Biochemist: The site on MazF, a toxin-family protein from Streptomycetaceae, mixes greasy side chains with charged ones and exposed loop backbone. How does a binder cover the nonpolar surface without leaving polar groups stranded away from water?

The target sequence is: MTPLARGQVWRVQLATKTRAVVIVESDAALEALPGTAVCMMIDETEGAPDTVVTIPLAHPVRGAAVAVDLTALTDKRLRVGEFLGTVDAETMDRISAALRVTLDLT

The starting minibinder, 84 residues long, is: MSPVSRFREAKSEVDLRENAYGRLLEKIFFAAMIYPDTEEGRRYAERARPRLRRLKREVERRGGSEESEALLIMIDALLELLSS

Structural biologist: We can compare variants, each made from the best design so far and judged against it. All structures and binding effects here are computed predictions, with no experimental measurement behind them.

Biochemist: What happens with F to E at position 30, in the binder's second helix?

Structural biologist: That swap is predicted to be very harmful. F30 lies against the target's V38, L70, T71 and L103, whereas the glutamate variant has no reliable bound arrangement. A carboxylate probably pays heavily for shedding water in such nonpolar surroundings.

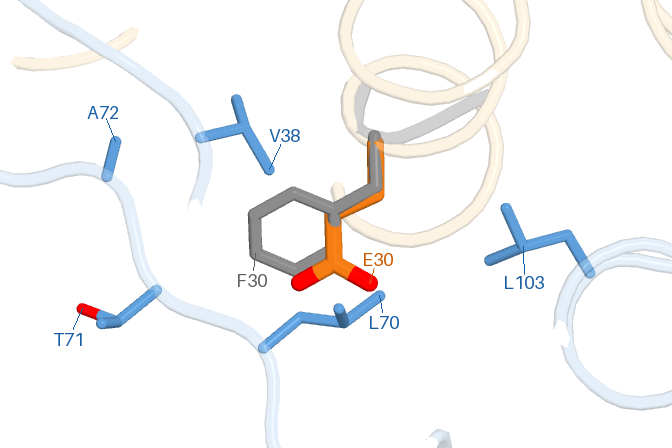
F to E at position 30, laid onto the earlier pose, with the old side chain gray, the new one orange and target V38, L70, T71 and L103 blue. Throughout, dashed lines are the polar contacts of just the one model drawn; the text follows the consensus of the predictions, so the two can differ.

Biochemist: And I to L at position 34, a turn further along?

Structural biologist: It ranks far worse. I34 meets the target's V24, V38 and L99, and with leucine the binder's placement becomes uncertain. The two side chains are isomers, which suggests that where the chain branches matters here.

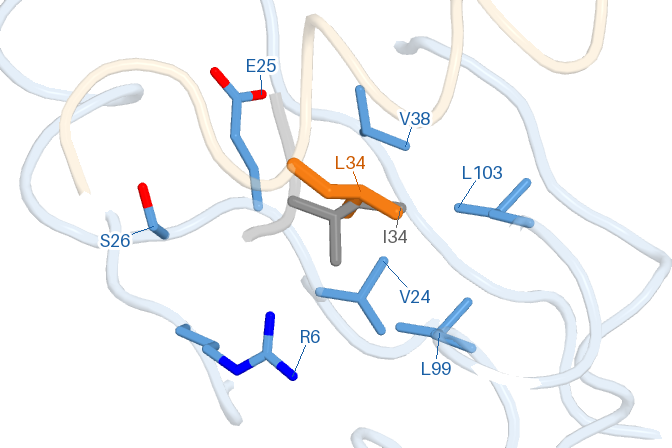
I to L at position 34, with target V24, V38 and L99.

Biochemist: What about E to Q at position 40 with Y to W at position 44, both in the third helix?

Structural biologist: Predicted affinity falls sharply. E40 forms a salt bridge with target R100, while Y44 touches target L105 and hydrogen-bonds to the backbone of L103. The variant gives no dependable complex. The lost charge, the larger ring or both could be responsible.

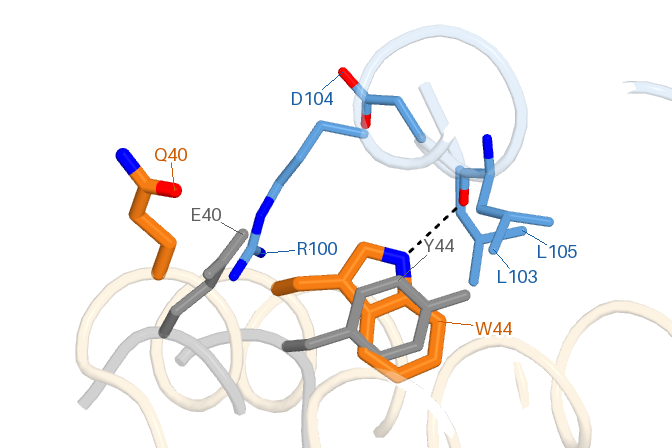
E to Q at position 40 and Y to W at position 44, with target R100, L103 and L105.

Biochemist: And Y to R at position 44, alone?

Structural biologist: This is predicted to weaken binding greatly, and the binder finds no clear placement. Arginine can donate hydrogen bonds, but its flexible, charged chain may be a poor substitute for a ring against target L105.

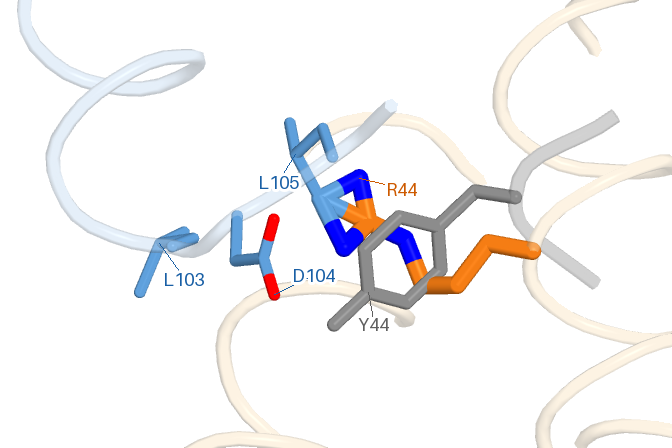
Y to R at position 44, with target L103, D104 and L105.

Biochemist: How about M to T at position 33 with P to S at position 36?

Structural biologist: The pair ranks far worse. M33, in the second helix, contacts the target's E25, L33 and V38, and its backbone hydrogen-bonds to target S26, which the binder's loop residue P36 only grazes. The new contacts are uncertain. Threonine has less reach and serine may loosen the loop, but their effects cannot be separated.

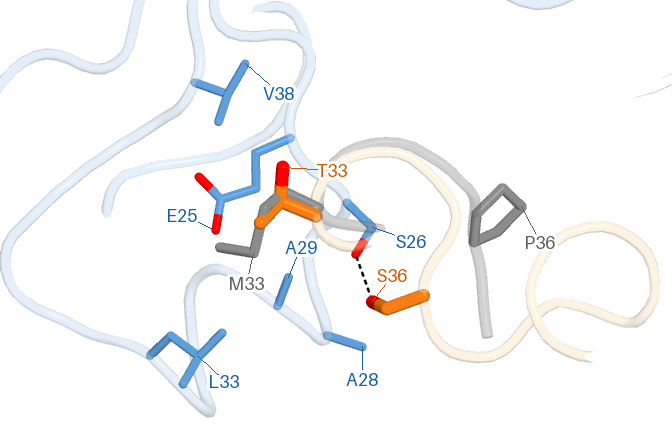
M to T at position 33 and P to S at position 36, with target E25, S26, L33 and V38.

Biochemist: What of V to I at position 14 with Y to F at position 35?

Structural biologist: Together they are predicted to be helpful, and both are carried forward. Loop position 14 makes no lasting target contact either way. In the second helix, Y35 rests on target R100, while F35 also reaches S96, L99 and L105. Binder K27 trades a hydrogen bond to the backbone of target D104 for a salt bridge with that residue, and Y44 loses its bond to target L103. Removing the hydroxyl may let the ring settle among the leucines, though neither swap is tested alone.

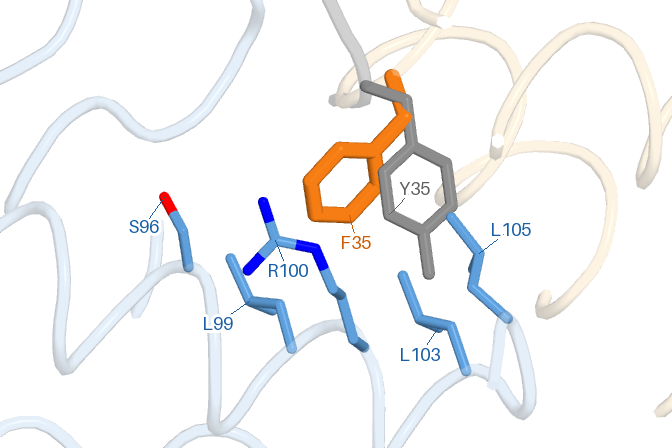
Y to F at position 35, with target S96, L99, R100 and L105.

Biochemist: On that background, what does F to L at position 29 do?

Structural biologist: It is predicted to be strongly deleterious. F29, in the second helix, leans on target V38, but leucine holds no steady contact. The K27 salt bridge also goes, as do the contacts of F30 with target L103 and M33 with target L33. The ring may help seat this whole helix.

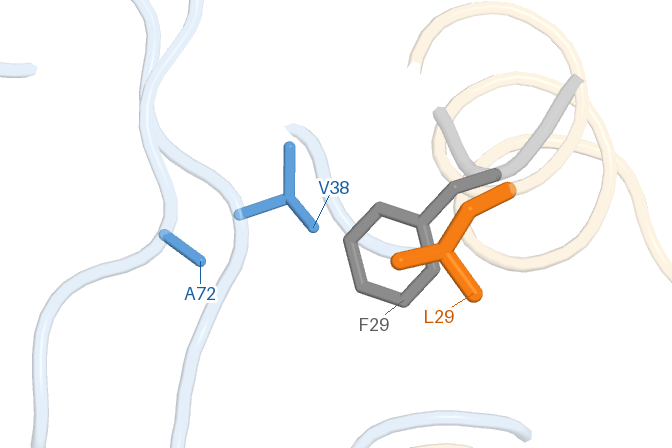
F to L at position 29, with target V38 and A72.

Biochemist: And E to L at position 40?

Structural biologist: Predicted affinity drops steeply. Leucine still touches target R100 but cannot form glutamate's salt bridge, and the bridge from K27 to target D104 disappears too. Charge pairing seems to matter here, which also fits the earlier variant containing glutamine.

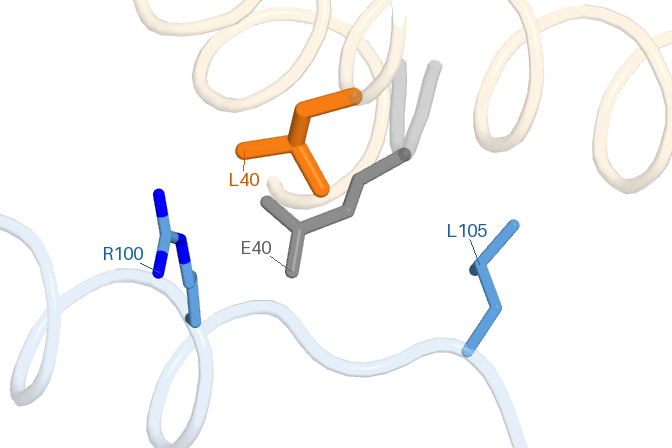
E to L at position 40, with target R100 and L105.

Biochemist: In the first helix, how does V to I at position 4 fare?

Structural biologist: It ranks much worse. Valine touches target L33, and isoleucine touches both L33 and T36. No contact is lost, so the contacts do not explain this result.

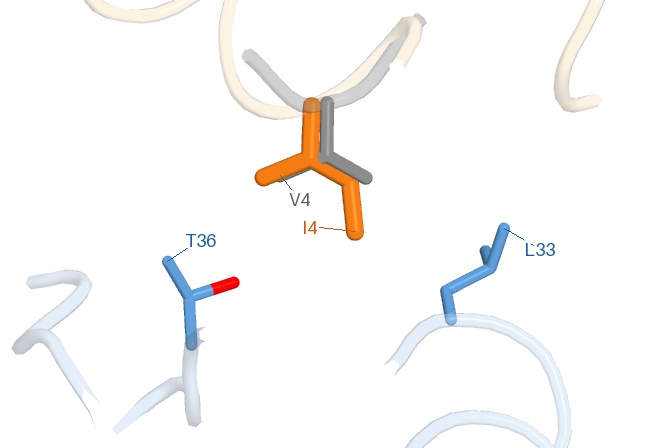
V to I at position 4, with target L33 and T36.

Biochemist: And R to L at position 8, in the same helix?

Structural biologist: That is predicted to strengthen binding, and L8 joins the best design so far. Arginine lies against target T36, while leucine keeps that contact and adds A72. A compact nonpolar side chain plausibly suits their methyl groups better than a long, charged one.

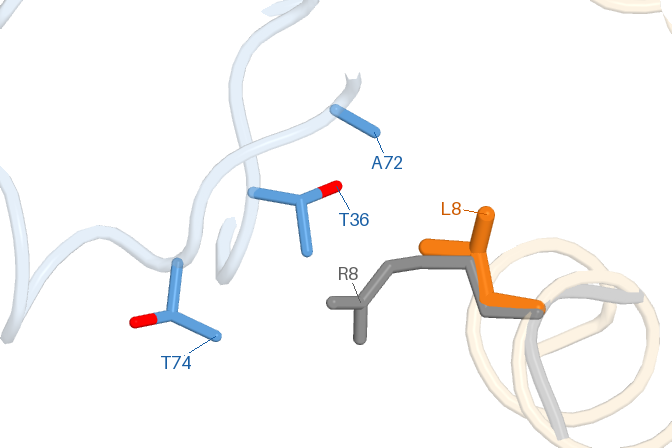
R to L at position 8, with target T36, A72 and T74.

Biochemist: What about D to G at position 37, in the loop after the second helix?

Structural biologist: It is predicted to be about neutral, so D37 stays. Aspartate only brushes target A28 and glycine makes no persistent contact, so there is apparently little to lose.

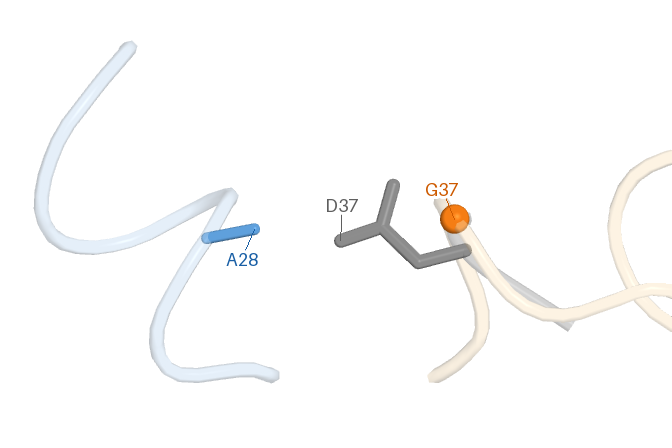
D to G at position 37, with target A28.

Biochemist: What does L to Y at position 8 do?

Structural biologist: Predicted affinity falls a long way. Tyrosine keeps leucine's contact with target A72 but loses T36. Its rigid, hydroxyl-tipped ring may be too long to lie against both.

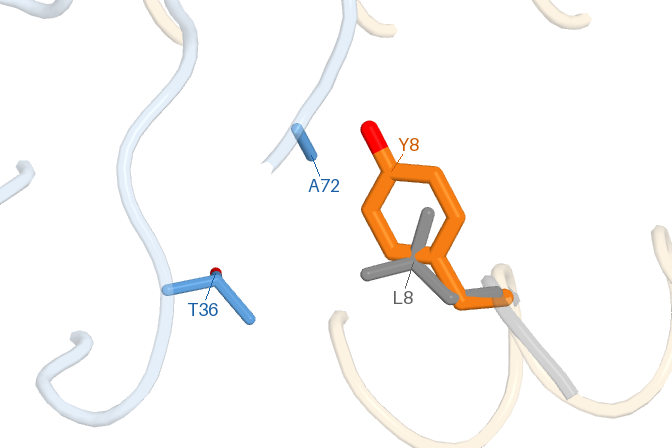
L to Y at position 8, with target T36 and A72.

Biochemist: And R to Q at position 47 with L to Y at position 81?

Structural biologist: The combination is predicted to be very harmful. In the third helix, R47 has glancing contact with target D104 and L105, which glutamine does not maintain. In the fourth, leucine and tyrosine both meet target L33. These small contact changes hardly explain so large an effect, and neither swap can be singled out.

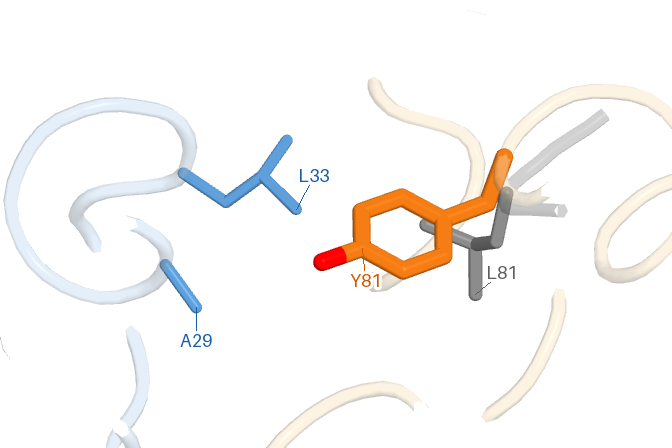
L to Y at position 81, with target A29 and L33.

Biochemist: How about F to D at position 30?

Structural biologist: It ranks far worse. The ring's contacts with target V38, L70, T71 and L103 give way to an uncertain complex. As with glutamate, the likely cause is a charge placed on a greasy patch, along with lost bulk.

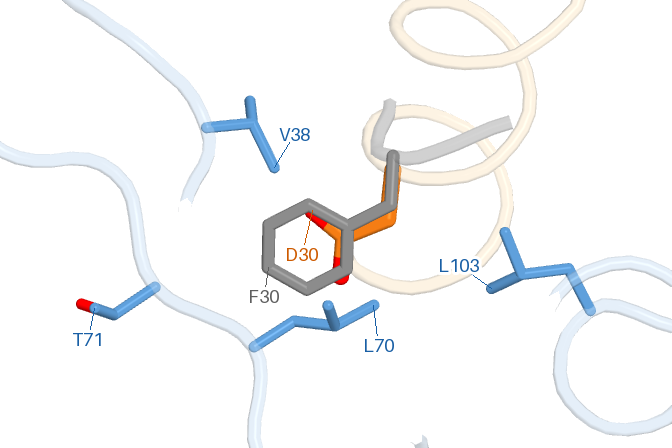
F to D at position 30, laid onto the earlier pose, with target V38, L70, T71 and L103.

Biochemist: And L to F at position 8?

Structural biologist: That swap is predicted to be deleterious, though less so than tyrosine. Phenylalanine touches target T36 and A72 just as leucine does, so the contacts alone give no reason. Taken together, the two aromatic variants suggest that a broad, flat ring fits here less comfortably than leucine's branched chain.

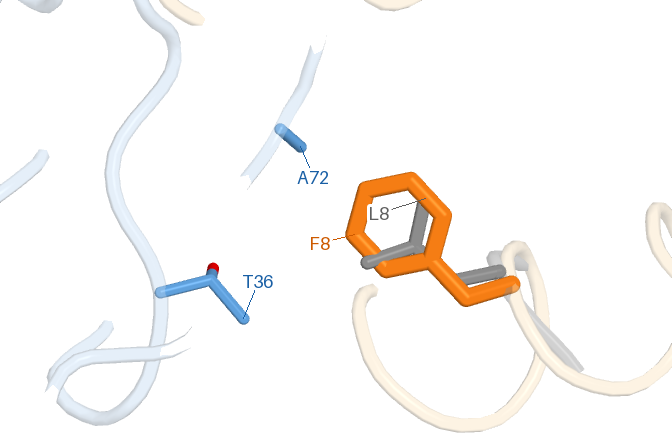
L to F at position 8, with target T36 and A72.

Biochemist: What follows from I to R at position 34 with F to N at position 35?

Structural biologist: Binding is predicted to weaken severely. I34 and F35 together cover the target's V24, V38, L99, R100 and L105, and no trustworthy arrangement emerges without them. Polar replacements presumably suit this largely hydrophobic surface badly, though each swap's share is unknown.

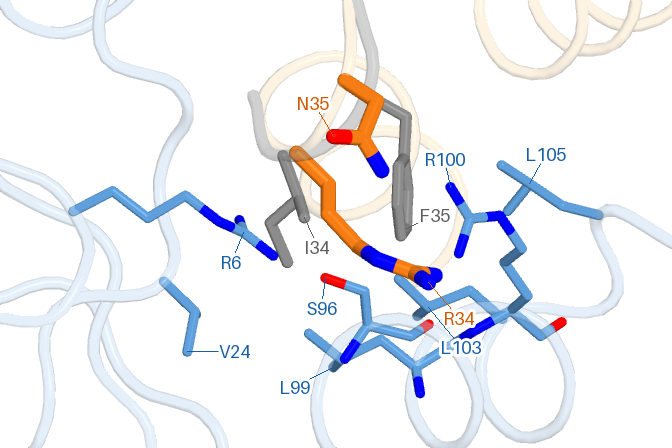
I to R at position 34 and F to N at position 35, laid onto the earlier pose, with target V24, L99, R100 and L105.

Biochemist: What about F to L at position 30?

Structural biologist: It ranks far worse. Leucine still meets the target's V38, L70 and L103 but no longer reaches T71, and the binder's neighbouring A31 loses its contact with target L103. Alongside the two acidic variants, this implies that being nonpolar is not enough here: the patch seems to need the ring's size and shape too.

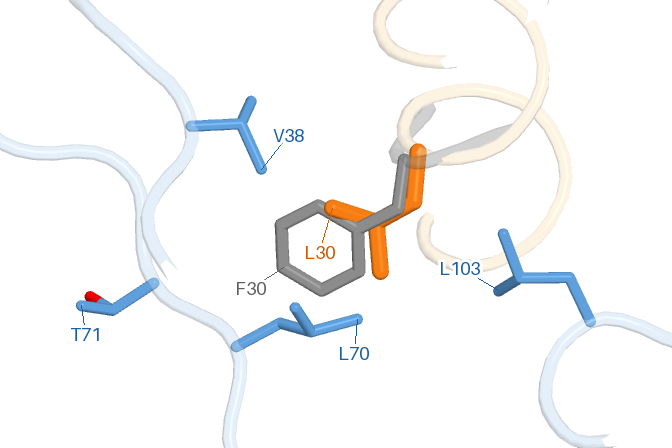
F to L at position 30, with target V38, L70, T71 and L103.

Biochemist: And P to A at position 36?

Structural biologist: Predicted affinity rises, and A36 is kept. Proline rests against target S26, whereas alanine hydrogen-bonds to that residue through its backbone, and binder D37 now settles against target A28. Proline has no amide hydrogen and restricts the backbone, so alanine may supply a donor or let the loop adjust to the target. Serine appears here only alongside threonine at position 33, so that earlier variant does not show that proline is needed.

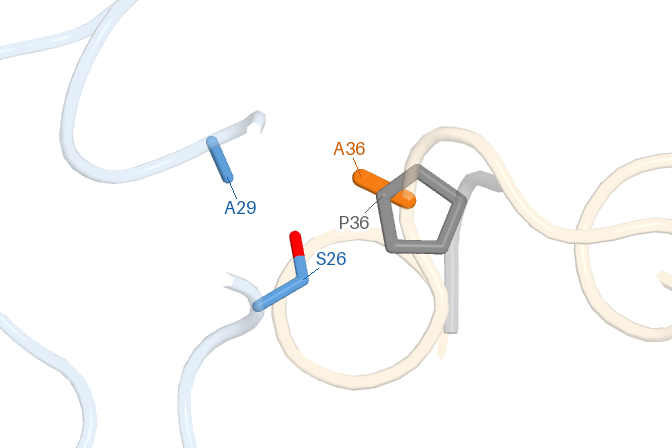
P to A at position 36, with target S26 and A29.

Biochemist: Which design ranks best overall?

Structural biologist: The one combining R to L at position 8, V to I at position 14, Y to F at position 35 and P to A at position 36. It ranks far better than the starting design, and its interface is predicted with confidence.

Its sequence is: MSPVSRFLEAKSEIDLRENAYGRLLEKIFFAAMIFADTEEGRRYAERARPRLRRLKREVERRGGSEESEALLIMIDALLELLSS

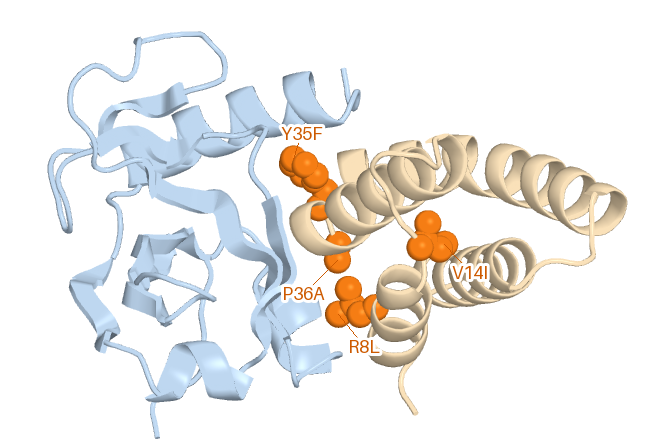
The whole final complex, with the target pale blue, the binder pale orange and the side chains that differ from the start as orange spheres.

Biochemist: So what does this target want from a binder?

Structural biologist: The predictions favor a closely fitted nonpolar face on the binder's second helix. That means phenylalanine at positions 29 and 30, both against target V38, with the latter also covering L70, T71 and L103. It also means isoleucine at 34, among target V24, V38, L70 and L99. Methionine at 33 and phenylalanine at 35 extend that face, although the evidence for each comes from paired swaps. In the first helix, modest aliphatic side chains rank best: valine at 4 against target L33, and leucine at 8 against target T36 and A72.

Around that core, the favored design gives the target's polar groups partners. Binder E40 pairs with target R100, binder K27 pairs with target D104, and the binder's backbone at M33 and A36 hydrogen-bonds to target S26. Tyrosine at 44 covers target L105.

The predictions argue against putting charges on the nonpolar face, shrinking the rings at 29 or 30, removing the acid at 40, or placing an aromatic ring at 8 or arginine at 44. Even conservative swaps call for care, since leucine at 34 and isoleucine at 4 are both predicted to weaken binding greatly.